Designing a minibinder against a DUF4274 domain-containing protein from Bacillaceae

The site on this DUF4274 domain-containing protein from Bacillaceae posed a problem of mixed chemistry. Its helices and loops placed aromatic rings among asparagines, exposed backbone groups and charges of both signs. A binder had to cover the nonpolar surfaces while finding partners for the polar groups it shielded from water. All structures and effects on binding described here were computed, and none was tested by experiment.

Target sequence: MDKQNINVLEQLLYYTDKINILSHLSKMDNPLMLHFFAANYNWNNGFDIPMAILENKTCDFGTGLLMFHYADGFRMLENPNGGTDHSLEHWGYFLNKVYHKLVNKEFKSQKISFDPGLTKVQRYKLQKINPDLPELLISQSPGVVVDIPAI

Starting binder, 90 residues: DVDRLIFEVGNHKLTFNEKGHFKTNFALDREAKLEFVKKILERDGDDFDLDVEELEKLDDKEFDKKVDEFFEEAAKYYKKKLQKLKKELQ

The two are predicted to dock like this:
């Protein structure tokens, strides 16, 4: 990723209001830029922006997997009946949307690898609690391993 | 690091930088937000005016609003401290 693209991401992440972020994301046609934006997003800022990334037609499967985990998808998998202290309908709605797109492979590409980073112990415990969980949600996704810049 | 200050609770990270930004690497529930508030106050509580007991009584909507305001206040505070440290190392 060149320095100009990193500067664009920094401007969007920190110096741009929500309406203009959403407009820019809707027009973005670079899956790696979407991936780096999602990885550097302040996940305390709600799910409207993550949803726009997910709905962008160039969003990669690996970016969807990243967003599933950064939105606390692990907690959803540990408690398949819901009941998290994530208080918002928006969390549940977003997380279910990402889950369905991942499981149904509703992404047009799988070119950016993301590793959820679960240990063998975490995977074992999760599979015991949720034996029907789709393995793809806890496995490294296909594609090229990329170095995510800290922005 | 002179560029940033990182608070950790389990796998969750709350990062403040010298430009006055903050971010979390993970969507935080109420319990995690409260833990980060407590960690900031434990470190620098004399410089903040936040009553944790009153915070804990708020409903989730008002709790989230108050915590967001507090993190924004902390971001301004840590911007000043990090910029001062950066100048001292030059």
């Amino acid at each position: 990723m060149d320095k100009q693209n990193i500067n664009v991401l920094e401007q969007l992440l920190y110096y741009t209001d929500k309406i203009n972020i959403l407009s820019h994301l809707s027009k973005m046609d670079n899956p790696l830029m979407l991936h780096f934006f999602a990885a550097n997003y302040n996940w305390n800022n709600g799910f409207d922006i993550p949803m726009a990334i997910l709905e962008n037609k160039t969003c990669d499967f690996g970016t969807g997997l990243l967003m599933f985990h950064y939105a606390d998808g692990f907690r959803m998998l540990e408690n398949p009946n819901g009941g998290t202290d994530h208080s918002l309908e928006h969390w549940g709605y977003f997380l279910n949307k990402v889950y369905h797109k991942l499981v149904n492979k509703e992404f047009k590409s799988q070119k950016i690898s993301f590793d959820p980073g679960l240990t063998k112990v975490q995977r074992y415990k999760l599979q015991k609690i949720n034996p029907d969980l789709p393995e793809l949600l806890i496995s490294q996704s296909p594609g090229v391993v990329v170095d995510i810049p800290a922005i | 690091d002179v560029d940033r200050l990182i608070f950790e609770v389990g796998n969750h990270k709350l990062t403040f930088n010298e430009k006055g930004h903050f971010k979390t690497n993970f969507a935080l529930d109420r319990e995690a937000k409260l833990e980060f508030v407590k960690k900031i106050l434990e470190r620098d509580g004399d410089d903040f005016d936040l009553d944790v007991e009153e915070l804990e009584k708020l409903d989730d909507k008002e709790f989230d609003k108050k915590v967001d305001e507090f993190f924004e206040e902390a971001a301004k505070y840590y911007k000043k401290k990090l910029q001062k440290l950066k100048k001292e190392l030059q």

In the starting model, the binder's third strand, from His21 to Thr24, ran past target Tyr14, Tyr15 and the stretch from Asn40 to Asn44. The following binder loop reached target Phe47, Tyr70, Ala71, Asp72 and Arg75. Each variant made one substitution in the best design so far.

Variant 1. Lys23Leu altered a lysine in the binder's third strand that hydrogen-bonded to target Asn40 and the backbone of Ile151 and lay against Asn42. When it was introduced, predicted binding declined sharply. The model could no longer place the binder with confidence, so no new contacts could be read. Leucine is shorter than lysine and its side chain cannot donate hydrogen bonds, which suggested that this position needed a polar tip with a long reach. Lys23 was retained.

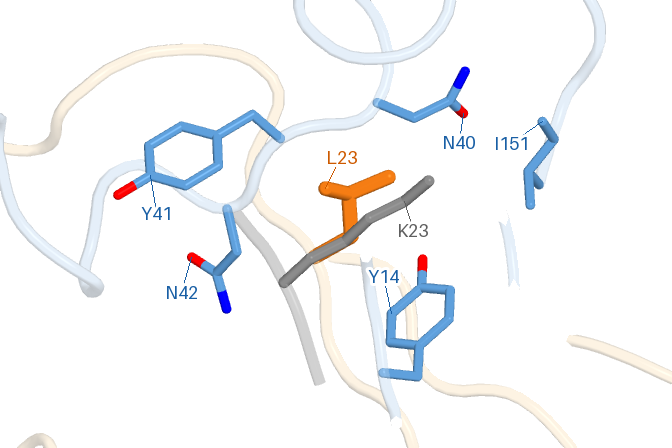
Lys23Leu is shown with the old side chain in gray, the new one in orange and target Tyr14, Asn40, Tyr41, Asn42 and Ile151 in blue. Throughout, dashed lines are the polar contacts of just the one model drawn; the discussion ignores those that don't recur across predictions.

Variant 2. Ala27Ile enlarged a binder loop residue that rested on target Phe47 and Ala71 and shared a backbone hydrogen bond with Tyr70. Following this substitution, the binder was expected to bind less tightly. Ile27 kept only the contact with Phe47, and the bonds from binder Thr24 to target Trp43 and from binder Asp68 to target Asn44 also disappeared. Isoleucine branches right beside the backbone, and that shape may have been awkward in a loop lying so close to the target. The alanine stayed.

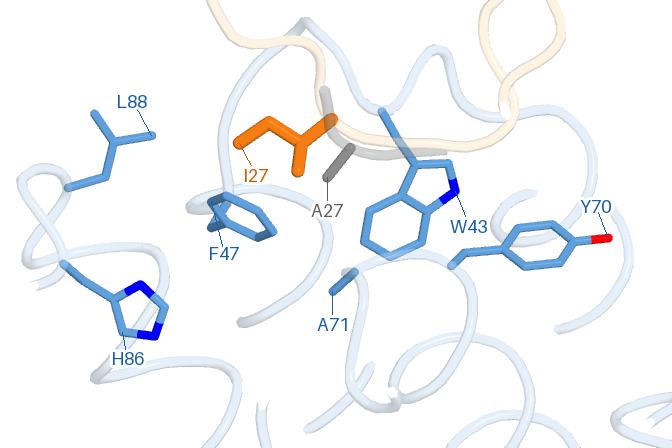
Ala27Ile is shown with target Trp43, Phe47, Tyr70, Ala71, His86 and Leu88.

Variant 3. Arg30Gln removed a positive charge from the binder's first helix, at a position with no consistent target contact. Carrying the glutamine, the binder was predicted to engage the target about as readily as before. Gln30 only grazed target Ser87. The position probably lay too far toward the edge of the interface for this exchange to matter, and the substitution was not kept.

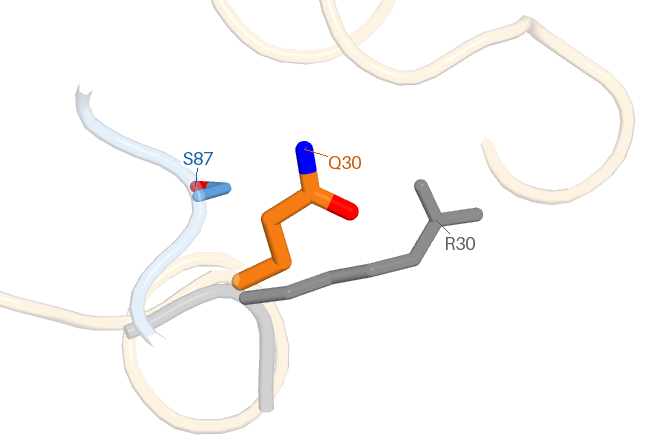
Arg30Gln is shown with target Ser87.

Variant 4. Asn25Met put a flexible, nonpolar side chain in the binder loop, where asparagine had brushed target Trp43 and Tyr70. According to the model, it likely had little effect on binding. Met25 did settle against Tyr70, a reasonable pairing of a sulfur-containing chain with an aromatic residue, but the added contact apparently contributed little. Asn25 remained.

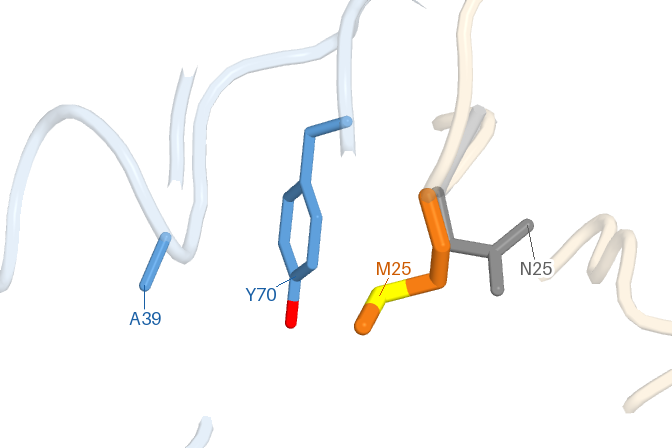
Asn25Met is shown with target Ala39 and Tyr70.

Variant 5. Ala27Leu returned to the binder alanine that sat on target Phe47 and Ala71 and bonded to the backbone of Tyr70. The Ala27Leu form was predicted to grip the target about as tightly as the best design so far. Leucine preserved those interactions and extended to target Asn44, Asp72 and Trp91. Binder Thr24 and Leu28 made new bonds to Asn44, while the backbone bonds from binder Phe22 and Thr24 to target Asn42 and Trp43 were lost. Branching farther from the backbone seemed to make leucine easier to accommodate than isoleucine, though its gains may have been offset along the strand. It was not carried forward.

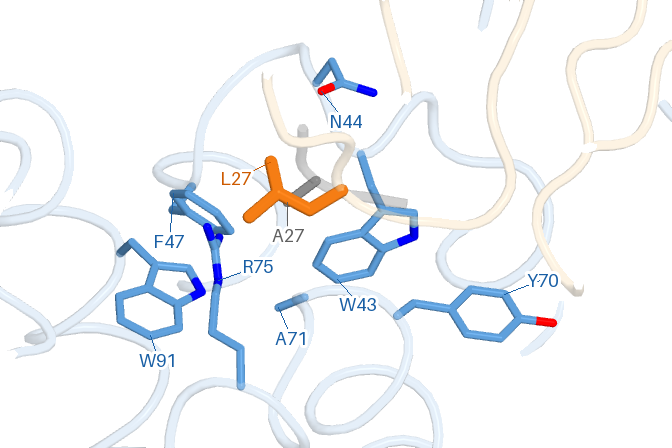
Ala27Leu is shown with target Trp43, Asn44, Phe47, Tyr70, Ala71, Arg75 and Trp91.

Variant 6. Asp29Lys reversed the charge of a binder loop residue that lay against target Arg75 and formed a salt bridge with it. With this substitution in place, predicted binding held roughly steady. Lys29 still leaned on Arg75, now bringing like charges close together. The salt bridge therefore seemed to be worth little, perhaps because water screened the pair and a flexible lysine could ease the repulsion. The design kept Asp29.

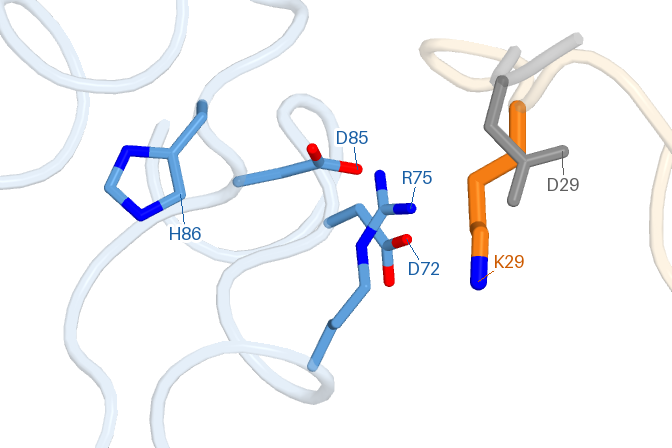
Asp29Lys is shown with target Asp72, Arg75, Asp85 and His86.

Variant 7. His12Lys changed a residue in the binder's second strand that had no lasting contact with the target. After the substitution, the binder was expected to bind more tightly. Lys12 came just within reach of target Asp72, and binder Asn25 now rested on target Tyr70. A positive charge near the aspartate plausibly added attraction, although so light a contact did not establish the cause. This variant became the best design so far.

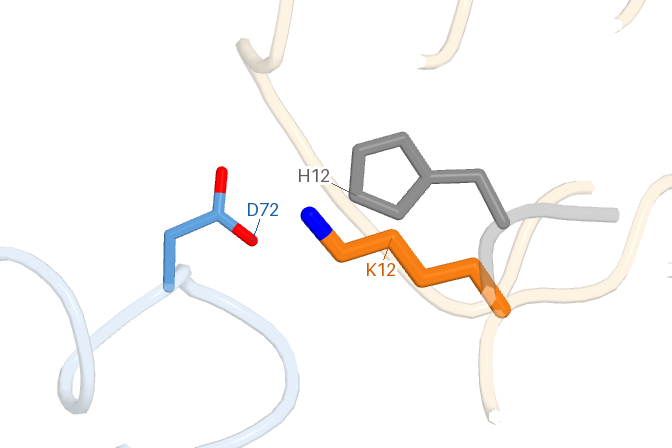
His12Lys is shown with target Asp72.

Variant 8. Lys12Arg kept the positive charge on the binder residue skimming target Asp72 but spread it over a larger group. With arginine there, the binder was predicted to engage the target less readily. Arg12 formed a salt bridge with Asp72, but it also approached the positive target Arg75, and binder Asn25 lost its packing on Tyr70. Repulsion from Arg75 may have outweighed the bridge, though like charges had been tolerated at binder position 29. Lys12 was retained.

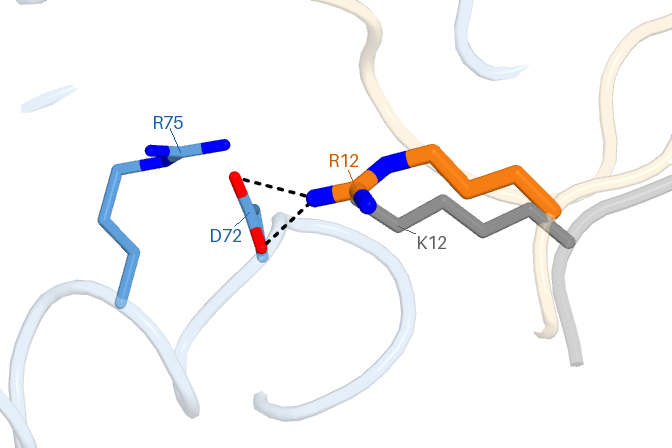
Lys12Arg is shown with target Asp72 and Arg75.

Variant 9. Lys19Ser shortened a binder loop residue that formed a salt bridge with target Glu10. The model indicated that binding was likely about unchanged. Ser19 lacked the bridge and made only glancing contact with target Tyr15. Binder His21 also lost its packing and hydrogen bond with Tyr15, and binder Asn25 slipped off Tyr70. That these losses cost so little suggested that the Glu10 and Tyr15 end of the site was not a major anchor. With no gain to keep, Lys19 stayed.

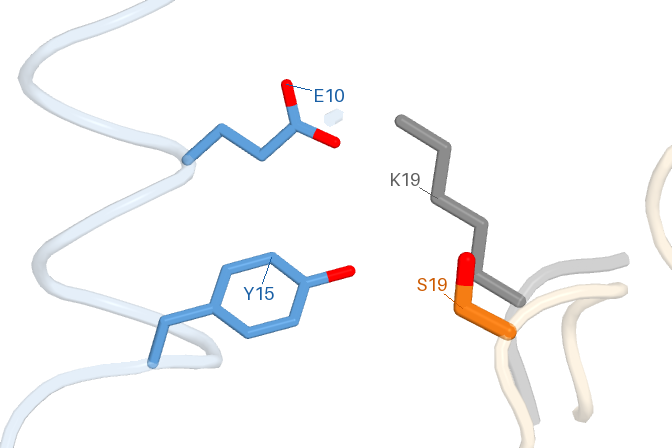
Lys19Ser is shown with target Glu10 and Tyr15.

Variant 10. Phe26Gly removed the side chain from a binder loop residue that, in the best design so far, lightly touched target Trp43, Asn44, Tyr70 and Asp72. The Phe26Gly form was predicted to grip the target far less tightly. Gly26 remained in faint contact with Trp43 and Tyr70, and the bond from binder Asp68 to target Asn44 was lost. These contacts alone did not explain so large a drop. The ring may have supported the loop's shape, which glycine would have loosened by leaving a gap and freeing the backbone. Phe26 was kept.

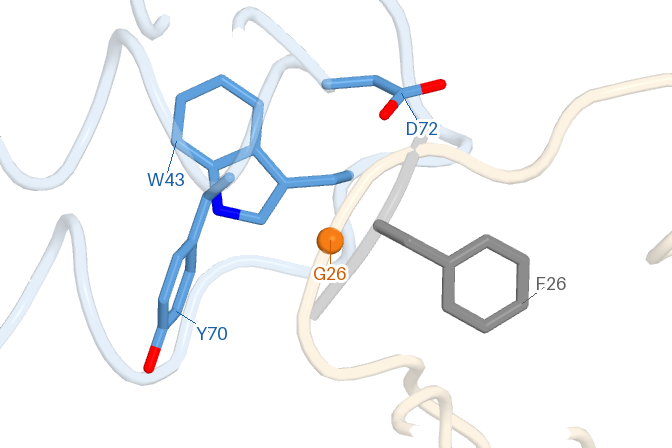
Phe26Gly is shown with target Trp43, Tyr70 and Asp72.

Variant 11. Ala27Ile was tried again, now alongside Lys12, with the binder alanine still touching target Phe47 and Ala71 and bonding to the Tyr70 backbone. When isoleucine went in, predicted binding declined. This time Ile27 kept all of those interactions and added target Asp72 and Trp91, while binder Asn25 lost its contact with Tyr70. The broken hydrogen bonds seen earlier could thus not be the whole explanation. Strain from branching next to the backbone fitted both isoleucine results and the tolerance of leucine, though it remained an inference. Ala27 stayed.

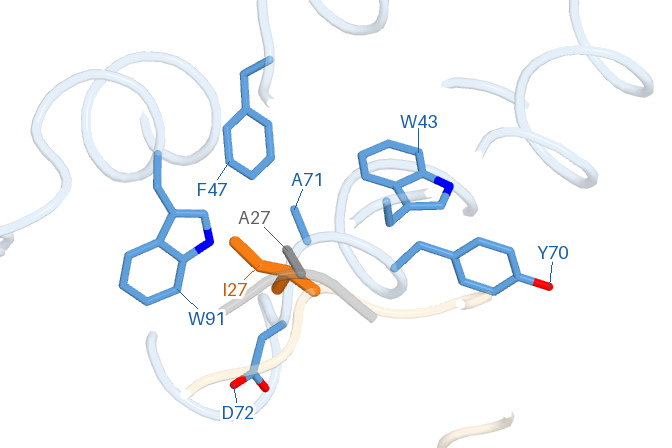
Ala27Ile is shown with target Trp43, Phe47, Tyr70, Ala71, Asp72 and Trp91.

Variant 12. Thr24Ala trimmed a binder strand residue whose backbone bonded to target Asn42 and Trp43 and whose hydroxyl bonded to the backbone of Asn44. Following the substitution, the binder was expected to bind more tightly. Ala24 kept the backbone bonds and gave up the one to Asn44. Binder Ala27 and Asp29 gained contact with target Trp91, while binder Asn25 left Tyr70. The smaller side chain may have let the strand and loop seat more comfortably, and the hydroxyl's bond may not have repaid the cost of removing it from water. Ala24 joined Lys12 in the best design so far.

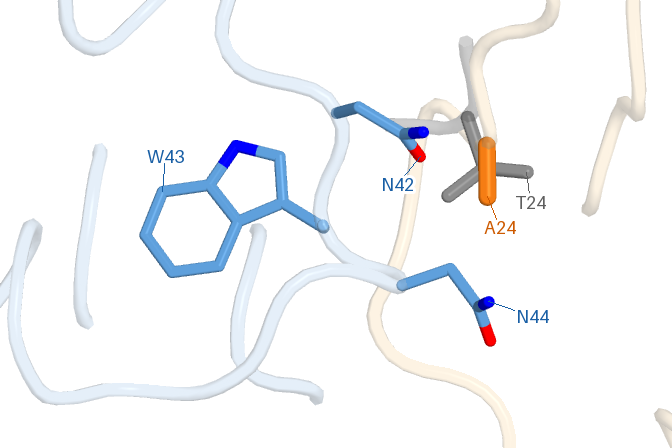
Thr24Ala is shown with target Asn42, Trp43 and Asn44.

Variant 13. Asp60His replaced an acidic residue in the binder's third helix that just reached target Ser87. Bearing the histidine, the binder was predicted to engage the target much as before. His60 made fuller contact with Ser87, but a ring against a small polar residue probably buried little useful surface. As with binder position 30, a change near Ser87 brought no benefit, and it was set aside.

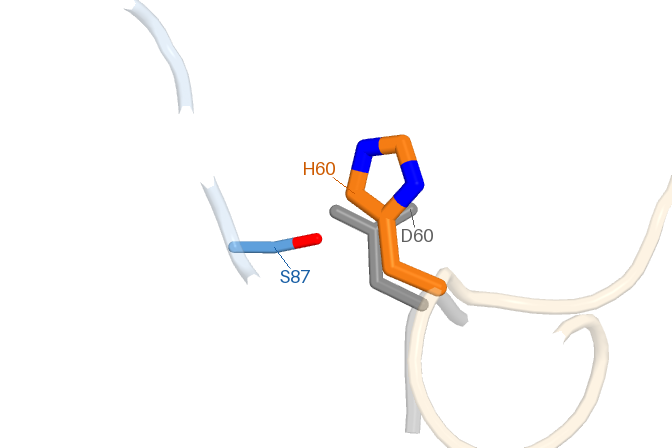
Asp60His is shown with target Ser87.

Variant 14. Asp29Tyr placed an aromatic ring where the binder aspartate formed a salt bridge with target Arg75 and now packed against both Arg75 and Trp91. By the model's estimate, it likely diminished binding. Tyr29 touched Arg75 but lost the bridge and the Trp91 contact, while binder Lys33 gained a hydrogen bond to target Asn44. Since lysine had been tolerated here in an earlier design, losing the negative charge was unlikely to be the sole cause. The rigid, bulky ring may have fitted poorly. Asp29 was retained.

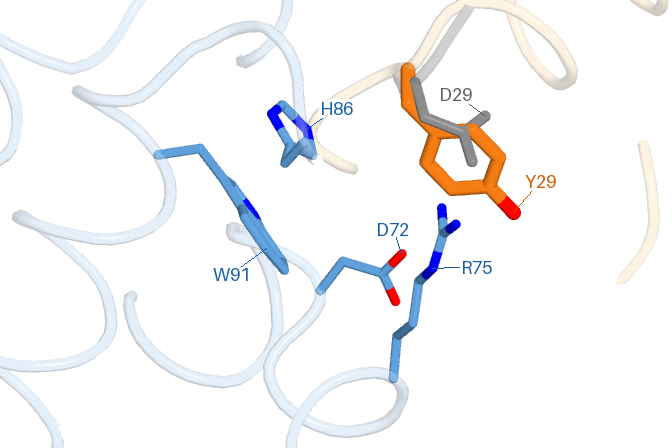
Asp29Tyr is shown with target Asp72, Arg75, His86 and Trp91.

Variant 15. Phe22Tyr added a hydroxyl to a binder strand residue whose contact with the target was a backbone hydrogen bond to Asn42. The Phe22Tyr form was predicted to grip the target more tightly. Tyr22 kept that bond and used its hydroxyl to make another with target Asn44, although binder Ala27 and Asp29 lost their packing on Trp91. The gain probably came from supplying a partner for the asparagine's amide while preserving the ring and the strand's backbone bonding. Tyr22 was carried forward with Lys12 and Ala24.

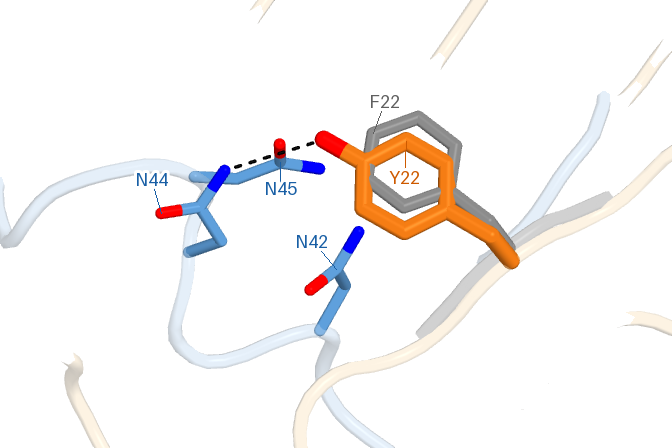
Phe22Tyr is shown with target Asn42, Asn44 and Asn45.

Variant 16. Leu28Asn introduced a polar side chain at a binder loop position that had only brushed target Asn44. Once it was introduced, predicted binding fell. The backbone of Asn28 bonded to target Arg75, and the residue lay against Trp91. Binder Asn25, Ala27 and Lys33 gained contacts with target Tyr70, Trp43 and Asn44, respectively. However, binder Lys23 lost its packing on target Tyr41, and binder Phe26 came away from His69 and Tyr70, on which it had by then settled. Leucine may have held the loop in an arrangement that suited those residues, and it was kept.

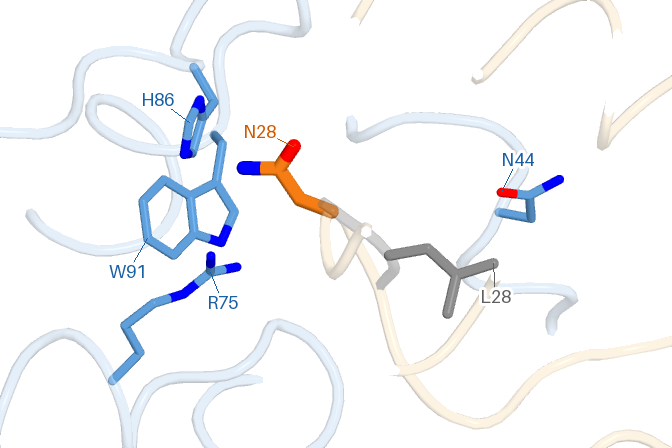
Leu28Asn is shown with target Asn44, Arg75, His86 and Trp91.

Variant 17. Lys23Asn put a short, neutral amide in place of the binder lysine that lay along target Asn40, Tyr41 and Asn42 and hydrogen-bonded to Asn40 and the Ile151 backbone. After this substitution, the binder was expected to bind less tightly. Asn23 bonded to the backbone of Asn40 and Tyr41 and still touched Asn42, but it lost the link to Ile151 and the packing on Asn40 and Tyr41. Together with the leucine result, this suggested that polarity met only part of the need, and that lysine's length, and perhaps its charge, also mattered. Lys23 stayed.

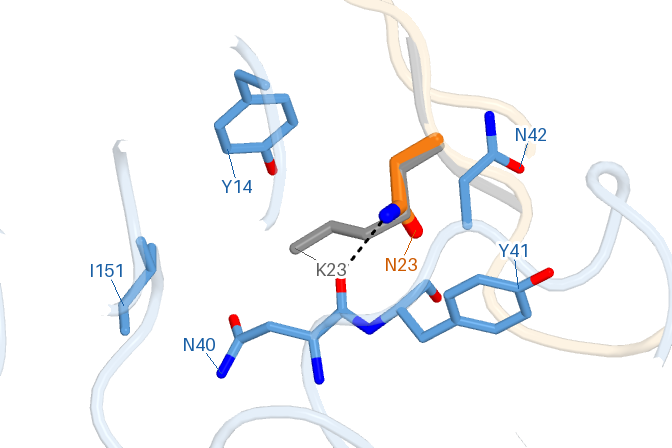
Lys23Asn is shown with target Tyr14, Asn40, Tyr41, Asn42 and Ile151.

The best design overall came from variant 15 and combined His12Lys, Phe22Tyr and Thr24Ala. Its predicted binding was far better than that of the starting design, and its interface was modelled with confidence. In that model, binder Lys12 formed a full salt bridge with target Asp72.

Final binder: DVDRLIFEVGNKKLTFNEKGHYKANFALDREAKLEFVKKILERDGDDFDLDVEELEKLDDKEFDKKVDEFFEEAAKYYKKKLQKLKKELQ

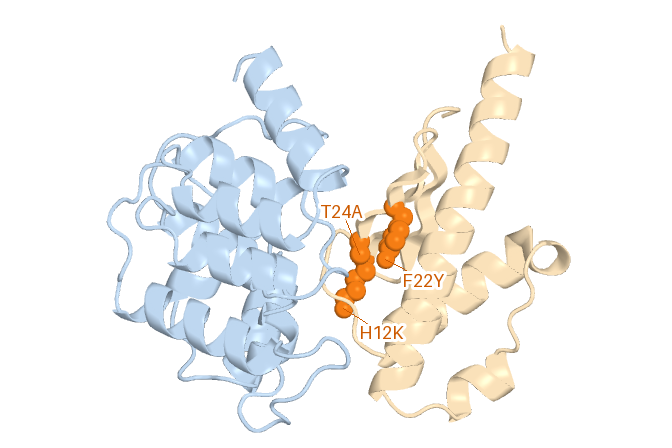
The final complex is shown with the target in pale blue, the binder in pale orange and the side chains that differ from the start as orange spheres.

For this target, the predictions favored a binder strand hydrogen-bonded through its backbone to target Asn42 and Trp43. On that strand, they favored tyrosine at position 22 to reach target Asn44, a long lysine at 23 to span target Asn40 to Asn42 and bond to Ile151, and a small alanine at 24. In the adjoining binder loop, they favored phenylalanine at 26 against target His69 and Tyr70, alanine or leucine at 27 over target Phe47 and Ala71, and a nonpolar leucine at 28. Near target Asp72, lysine was preferred at binder position 12.

The predictions disfavored shorter side chains at binder position 23, glycine at 26, isoleucine at 27, asparagine at 28, tyrosine at 29 and arginine at 12. The salt bridges to target Glu10 and Arg75 appeared dispensable, and added contact with target Ser87 offered little. Extra contacts alone were a poor guide to predicted binding, which seemed to depend more on side chains that suited their partners and left the strand and loop well seated.